Biochemist: The target is a KTSC domain-containing protein from Spirosoma: MSVITEVAYQYIIDRLNTRSIRHDVHYFDSGAKMIDIWYNGHFYVIQMNSESIGFSEITEANPGFDTIPDESFYTSEKAQRHFESLLS

The starting minibinder is: QRRRERLRRAIRLARKAKREARKMDPSERELFAMRVKAYLKFLAEAIEREGGSEELLEVFDAFLDLFEAVFDFLGKSKEQEEEIEAFREVRRQ

Structure prediction before any mutation:
């Protein structure tokens, strides 16, 4: 996991815990991580690897089969900003 | 009515994905399985909240089938077997 994605991961986890937002974390052998988030009737999935942080929303119409994130970010700052926009 | 069509489409997607999952390499399959698990959690929440309509339960069954099939190739851990059984328990209610 790169420094960029690890910083974003810690920020996101800390923020979820501080606000008591329901989430699960999945770890992969590659070092990638996935976070499931239940917030305000939405179901979000965040995918993190060594280079990028991807965001998706799962709905009845979008089961997420293609595994391509809805939005991808390559800096921790942009990923954190986007994450906060989902919580507003 | 629109919901019914969305759920039927989800079933078709799950069945197509089940046929194609064998063609994925192991790393792609693991990510895919976790996305399927996420959707199963989403469906389980919906069933608990509003009750299991026939179509909603059918979607759940199709995705549970897919989830289980994706792991059969890799062998199931005790943790994965417990997760599958937990989802089956949602279905029985």
């Amino acid at each position: 996991m790169s420094v960029i994605t690890e910083v974003a991961y810690q920020y996101i986890i800390d923020r979820l815990n501080t606000r008591s937002i329901r989430h699960d974390v999945h770890y992969f052998d590659s070092g990638a991580k996935m976070i499931d988030i239940w917030y305000n009737g939405h179901f979000y999935v965040i995918q993190m690897n060594s280079e990028s942080i991807g965001f998706s929303e799962i709905t009845e119409a979008n089961p997420g089969f293609d595994t391509i994130p809805d939005e991808s970010f390559y800096t921790s700052e942009k990923a954190q900003r986007h994450f906060e926009s989902l919580l507003s | 009515q629109r919901r019914r069509e969305r759920l039927r489409r989800a079933i078709r997607l799950a069945r197509k994905a089940k046929r194609e999952a064998r063609k994925m390499d192991p790393s792609e399959r693991e990510l895919f399985a976790m996305r399927v698990k996420a959707y199963l959690k989403f469906l389980a929440e919906a069933i608990e909240r509003e009750g299991g309509s026939e179509e909603l339960l059918e979607v759940f069954d199709a995705f549970l089938d897919l989830f289980e099939a994706v792991f059969d190739f890799l062998g199931k851990s005790k943790e994965q077997e417990e997760e599958i059984e937990a989802f089956r328990e949602v279905r029985r209610q």

Structural biologist: All structures here, and the effect of every mutation, are computed predictions rather than measurements.

Biochemist: In the binder, L13 rests on the target's F65, R35 hydrogen-bonds to its Q47, and F42 lies against its F43, T59 and E60. Hypothetically, would L13->E + R35->A + F42->Y make binding worse or better?

Structural biologist: Worse, by prediction, with no reliable placement on the target. Putting charge beside an aromatic ring or deleting a hydrogen bond could each be costly, but the mutations can't be separated.

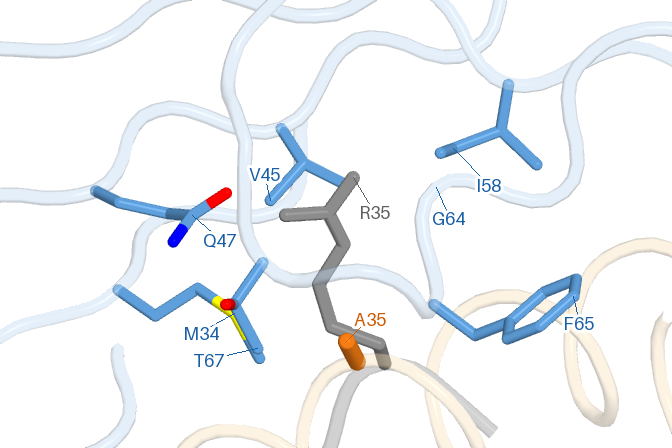
R35->A near target Q47, G64 and T67, with the old side chain gray, the new one orange and target residues blue. Throughout, dashed lines are the polar contacts of just the one model drawn; the text goes by what most predictions agree on, which may be fewer bonds.

Biochemist: Binder F32 touches the target's F65. Is F32->L a good or bad idea?

Structural biologist: Neither, really. Predicted binding holds steady. Leucine keeps that contact, suggesting an aromatic ring is optional here.

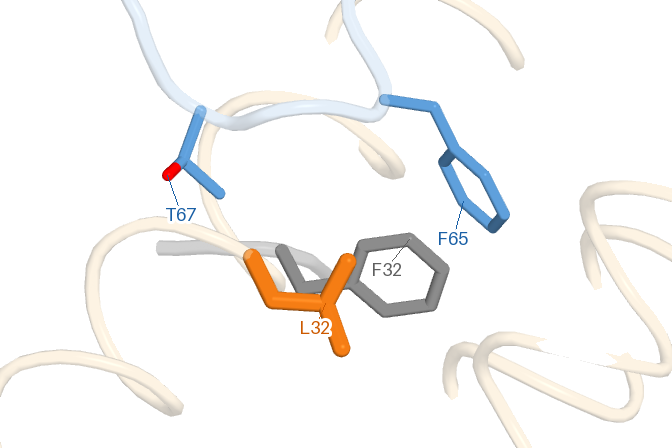
F32->L beside target F65 and T67.

Biochemist: Binder F32 and L66 both meet the target's F65, and A38 meets its F43. Does F32->I + A38->V + L66->V compromise recognition?

Structural biologist: No, modelled recognition is unaffected. Every contact those residues made survives, while I32 adds the target's T67 and V38 its V45. These hydrophobic sites seem to tolerate modest reshaping, and the baseline stays.

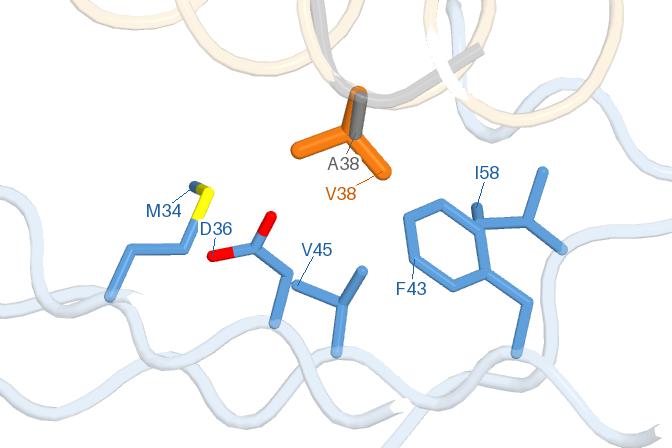
A38->V near target M34, F43 and V45.

Biochemist: Binder K37 only grazes the target's H26. Is K37->R a stronger or weaker binder than the baseline?

Structural biologist: Neither, it's predicted to be about on par. Arginine hydrogen-bonds to the target's H26 and leans on F28, but those additions bring no evident gain, so it isn't kept.

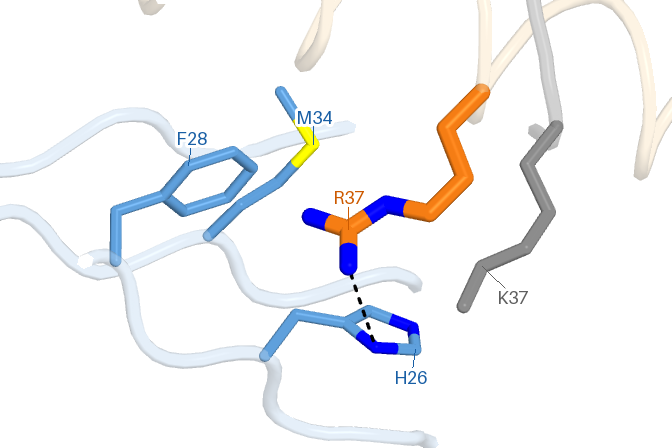
K37->R with target H26, F28 and M34.

Biochemist: Binder R3 forms a salt bridge with the target's E60, V36 brushes its F65, and Y39 contacts its I58, P63 and E60 backbone. How would R3->E + V36->D + Y39->D change engagement?

Structural biologist: It weakens predicted engagement, leaving no dependable complex. Acids placed near the target's E60 and its hydrophobic side chains probably bring repulsion and lose packing.

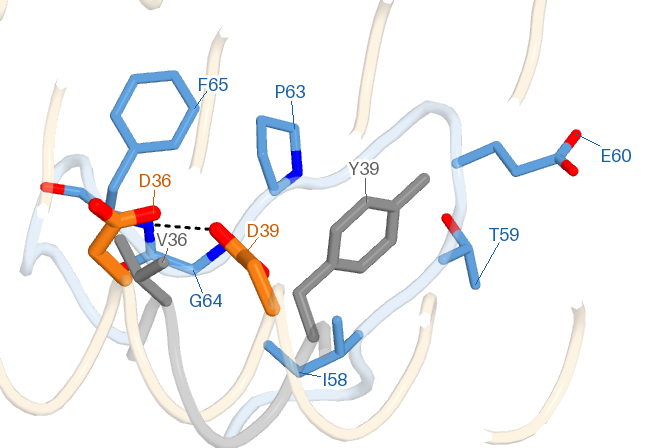
Y39->D + V36->D near target I58, E60, P63 and F65.

Biochemist: Binder R6 also pairs with the target's E60, F42 lies on its F43, T59 and E60, and F63 covers its P63 and F65. Would R6->D + F42->Y + F63->Q strengthen the grip?

Structural biologist: Yes, predicted binding strengthens, and this becomes the baseline. Y42 adds the target's I58, D6 touches its E60 and A61, and Q63 retains its F65. Binder A14 and Y39 now reach that ring too, though Y39 loses its backbone hydrogen bond. Repacking may outweigh the lost salt bridge, but no single mutation can take credit.

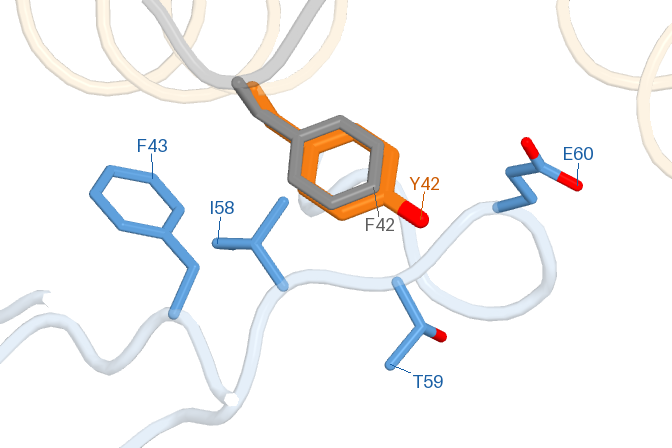
F42->Y among target F43, I58, T59 and E60.

Biochemist: Binder K41 forms salt bridges with the target's D24 and D36 and rests on its W38, while A46 and S77 make no lasting contact. Would K41->T + A46->V + S77->N make binding worse or better?

Structural biologist: Worse, in the prediction. T41 still touches the target's W38 but loses both salt bridges, the likeliest cost. V46 merely skims the target's E60, and N77 stays clear.

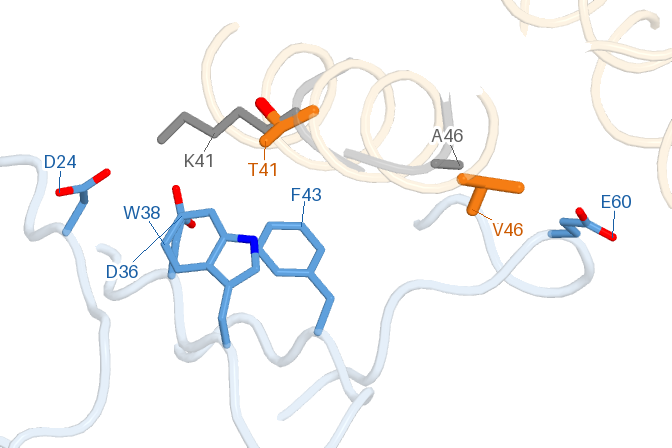
K41->T + A46->V near target D24, D36, W38 and E60.

Biochemist: Binder R3 pairs with the target's E60, K41 with its two aspartates, and L31 sits on its F28 and T67. Good idea or bad: R3->H + L31->W + K41->R?

Structural biologist: Bad idea; computed binding drops. R41 keeps both salt bridges, and H3 trades its bridge for a hydrogen bond. W31 leaves the target's F28 for Q47, M48, N49 and P69. The lost charge pair or the bulky indole may be responsible, though the contacts don't settle it.

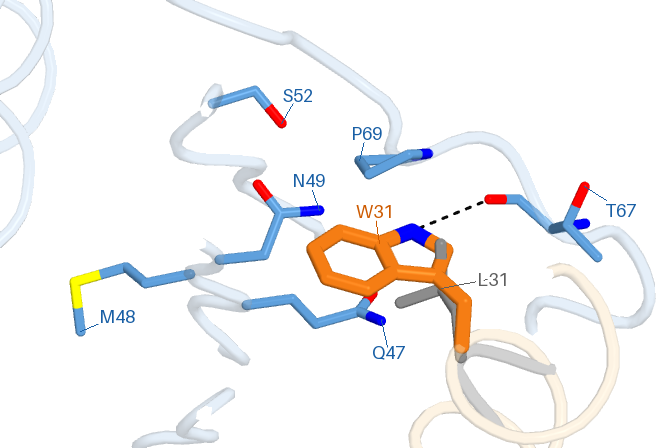
L31->W near target Q47, M48, N49 and P69, with the old binder laid onto the new pose.

Biochemist: Binder D6 and L7 touch the target's E60, and Q63 its F65. Does D6->G + L7->E + Q63->R compromise recognition?

Structural biologist: Yes, predicted recognition suffers badly, and no trustworthy arrangement emerges. Glycine may loosen the first helix, E7 could repel the target's E60, and R63 brings charge to a hydrophobic contact.

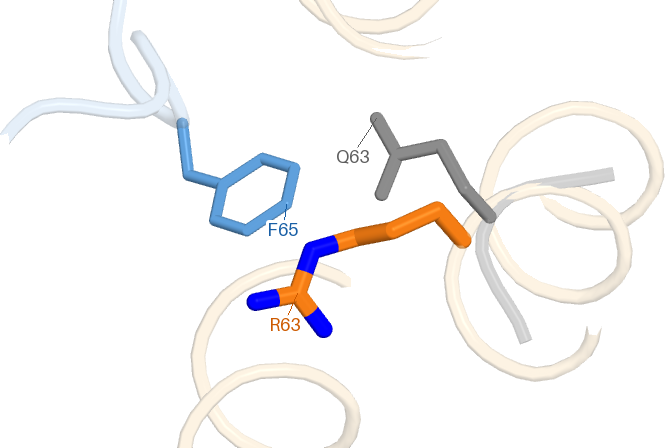
Q63->R beside target F65.

Biochemist: On the second helix, binder E30 and L31 touch the target's F28, while L31 and F32 meet its T67, and F32 its F65. Is E30->H + L31->S + F32->T stronger or weaker?

Structural biologist: Much weaker, as modelled, with the binder's position uncertain. Position 32 accepts leucine or isoleucine, so shrinking two neighboring hydrophobic residues into polar ones plausibly removes too much packing.

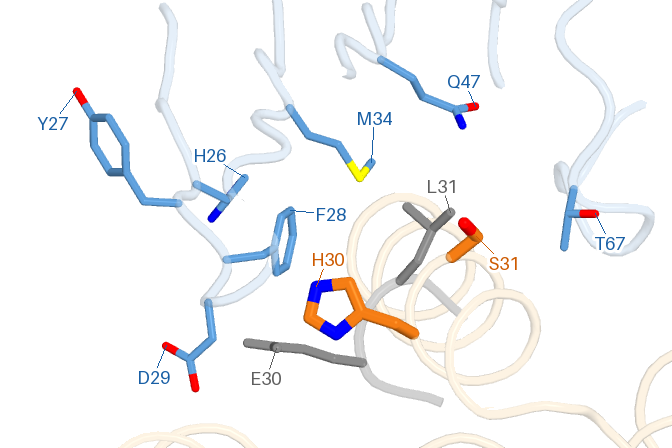
E30->H + L31->S near target F28, D29, Q47 and T67.

Biochemist: In the present baseline, binder K37 has no persistent target contact. How would K37->R change engagement here?

Structural biologist: It leaves predicted engagement unchanged. Arginine just grazes the target's H26, apparently too little to matter, and lysine stays.

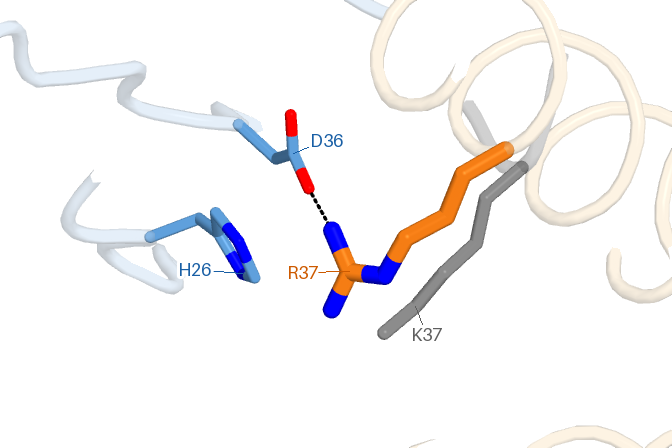
K37->R near target H26 and D36.

Biochemist: Binder R3 pairs with the target's E60, A10 brushes its F65, and Y42 covers its F43, I58, T59 and E60. Would R3->E + A10->R + Y42->W strengthen the grip?

Structural biologist: No, the predicted grip weakens. W42 retains that packing and hydrogen-bonds to the target's I58 backbone, while R10 bonds to its E60 backbone. But E3 and D6 both lose touch with the target, so the charge reversal may push the first helix away.

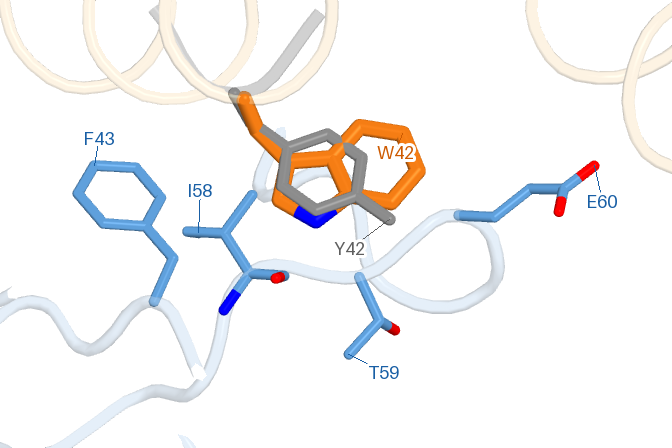
Y42->W among target F43, I58, T59 and E60.

Biochemist: Binder D6 touches the target's E60 and A61, R35 hydrogen-bonds to its Q47, and L56 skims its E60. Would D6->L + R35->L + L56->K make binding worse or better?

Structural biologist: Far worse, by prediction, without a credible docked structure. Both candidates that remove R35 end this way, hinting that its long polar side chain matters, although each carries other mutations.

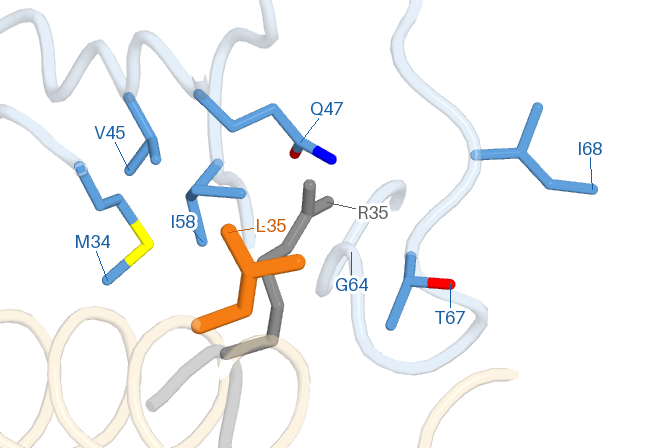
R35->L near target V45, Q47, G64 and T67.

Biochemist: Binder L7 lies against the target's E60. Is L7->K a good or bad idea?

Structural biologist: Bad idea; expected affinity falls. Lysine forms a salt bridge with that glutamate, but binder R3 stops packing against it and D6 loses the target's A61. An exposed charge pair may not repay the disturbed packing. The earlier decline with E7 also fits a preference for an uncharged residue.

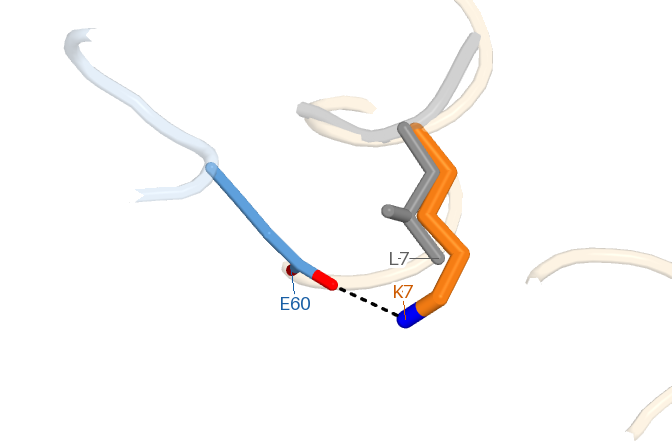
L7->K beside target E60.

Biochemist: Binder L13 touches the target's F65, Y42 spans its F43 and I58 through E60, and E45 pairs with its R22. Does L13->F + Y42->T + E45->D compromise recognition?

Structural biologist: Yes, severely in the prediction, which finds no convincing complex. Threonine probably can't cover the ring's footprint, aspartate may fall short of the target's R22, and F13 could crowd its F65.

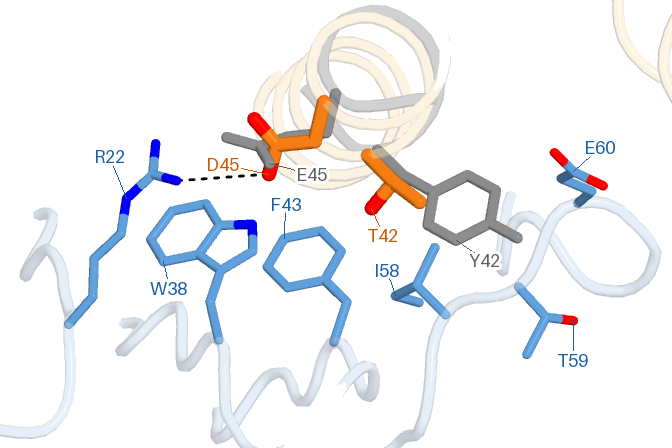
Y42->T + E45->D near target R22, W38, F43 and I58.

Biochemist: Binder L31 rests on the target's F28 and T67. Is L31->E stronger or weaker than the baseline?

Structural biologist: Weaker, as computed. Glutamate makes only glancing contact with the target's F28, A32 and Q47. Alongside the serine and tryptophan candidates, this suggests a site suited to a medium-sized hydrophobic side chain.

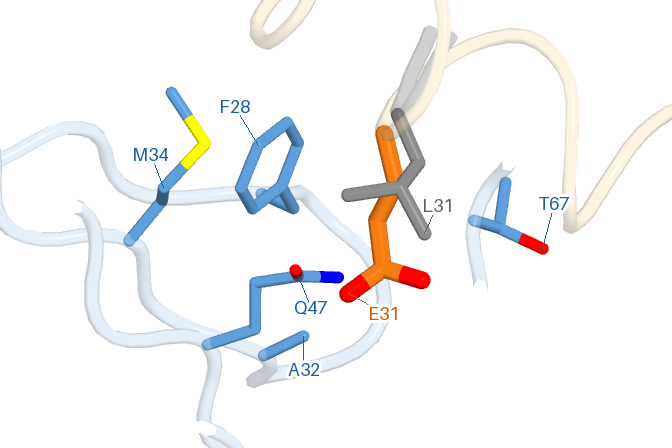
L31->E near target F28, A32, Q47 and T67.

Biochemist: Binder K37 has no stable target contact, nor do Q80 and E83 on the fourth helix. How would K37->R + Q80->Y + E83->L change engagement?

Structural biologist: It strengthens predicted engagement, and all three enter the baseline. R37 hydrogen-bonds to the target's H26 and forms a salt bridge with its D36. Y80 reaches the target's F28, binder E30 bonds to its S30, and L83 makes no steady contact. Since K37->R alone is neutral, the gain presumably needs one or both fourth-helix mutations, perhaps by helping position the arginine.

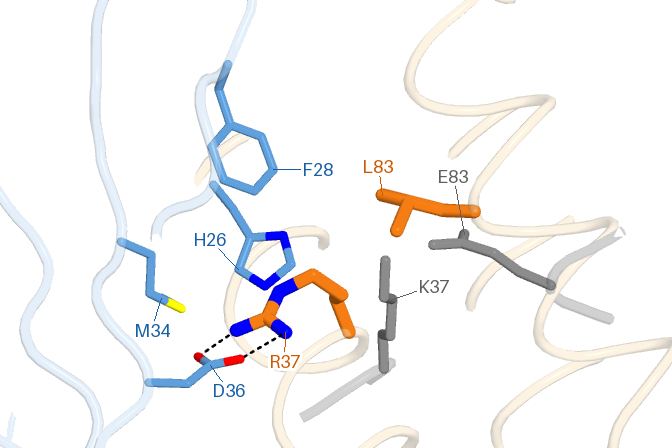
K37->R + E83->L with target H26, F28, M34 and D36.

Biochemist: The binder's M34 nestles against the target's F28, A32 and M34. Would M34->F strengthen the grip?

Structural biologist: No, the modelled grip weakens. The ring keeps the target's F28 and M34 and swaps its A32 for H26, while binder E30 loses its hydrogen bonds to the target's S30. Flexible methionine probably fits here with less disruption to its neighbors.

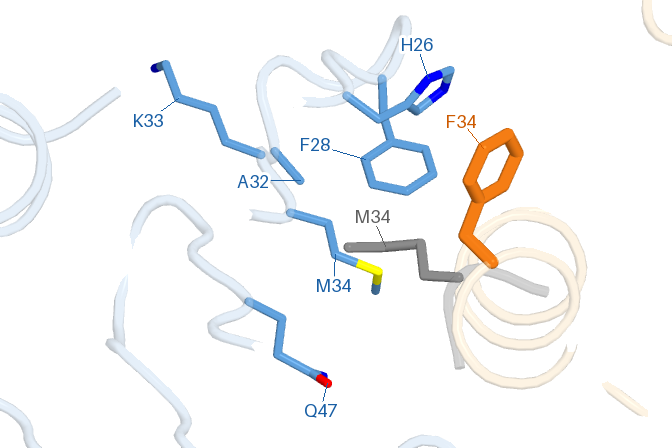
M34->F among target H26, F28, A32 and M34.

Biochemist: Binder Y39 lies against the target's E60 and P63. Would Y39->F make binding worse or better?

Structural biologist: Far better, by prediction, and it's kept. F39 retains both contacts and adds the target's I58, while binder Y42 gains a hydrogen bond to the target's E60. Removing the hydroxyl probably lets the ring settle into a hydrophobic site without burying a polar group, consistent with the earlier decline when aspartate is placed here.

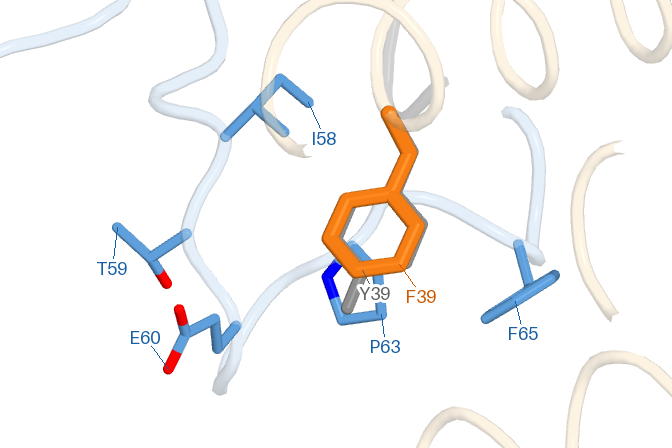
Y39->F near target I58, E60, P63 and F65.

Biochemist: Which design comes out best overall?

Structural biologist: The one carrying R6->D + K37->R + Y39->F + F42->Y + F63->Q + Q80->Y + E83->L. Its interface is confidently modelled, and its predicted binding is far better than the start's: QRRREDLRRAIRLARKAKREARKMDPSERELFAMRVRAFLKYLAEAIEREGGSEELLEVFDAQLDLFEAVFDFLGKSKEYEELIEAFREVRRQ

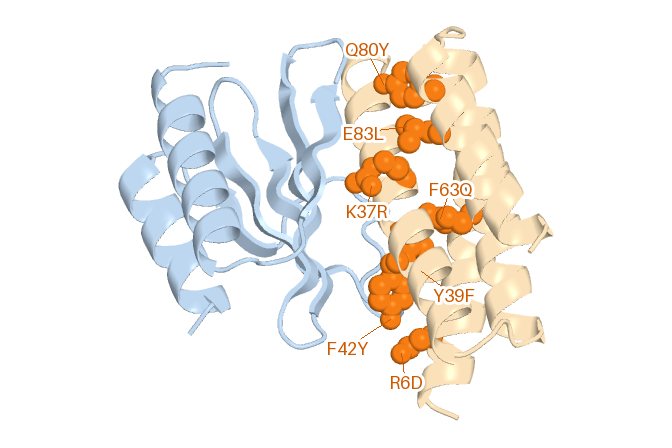
The whole final complex, with the target pale blue, the binder pale orange and side chains that differ from the start as orange spheres.

Biochemist: What does this target want from a binder?

Structural biologist: The predictions favor a second helix that lays hydrophobic side chains across the target's strands and adjoining loop. The clearest preference is phenylalanine at binder position 39, against the target's I58, E60 and P63, with aromatic Y42 covering the target's F43 and I58. Binder L31 and flexible M34 suit the region around the target's F28, M34 and T67. The target's F65 is surrounded by binder L13, A14, F32, Q63 and L66, with some latitude among hydrophobic residues at 32 and 66.

Long polar side chains are favored around that packing: binder R3 for the target's E60, R35 for its Q47, R37 for its H26 and D36, and E45 for its R22. Binder K41 ends up against the target's W38 and F43. These preferences are less certain, since they come mostly from combined mutations.

The predictions argue against charge at binder positions 7 and 31 and a rigid ring at 34, and more tentatively against an acid at 3 or small polar residues at 32, 39 and 42. An extra salt bridge or hydrogen bond is no guarantee of better predicted binding, especially if nearby packing suffers.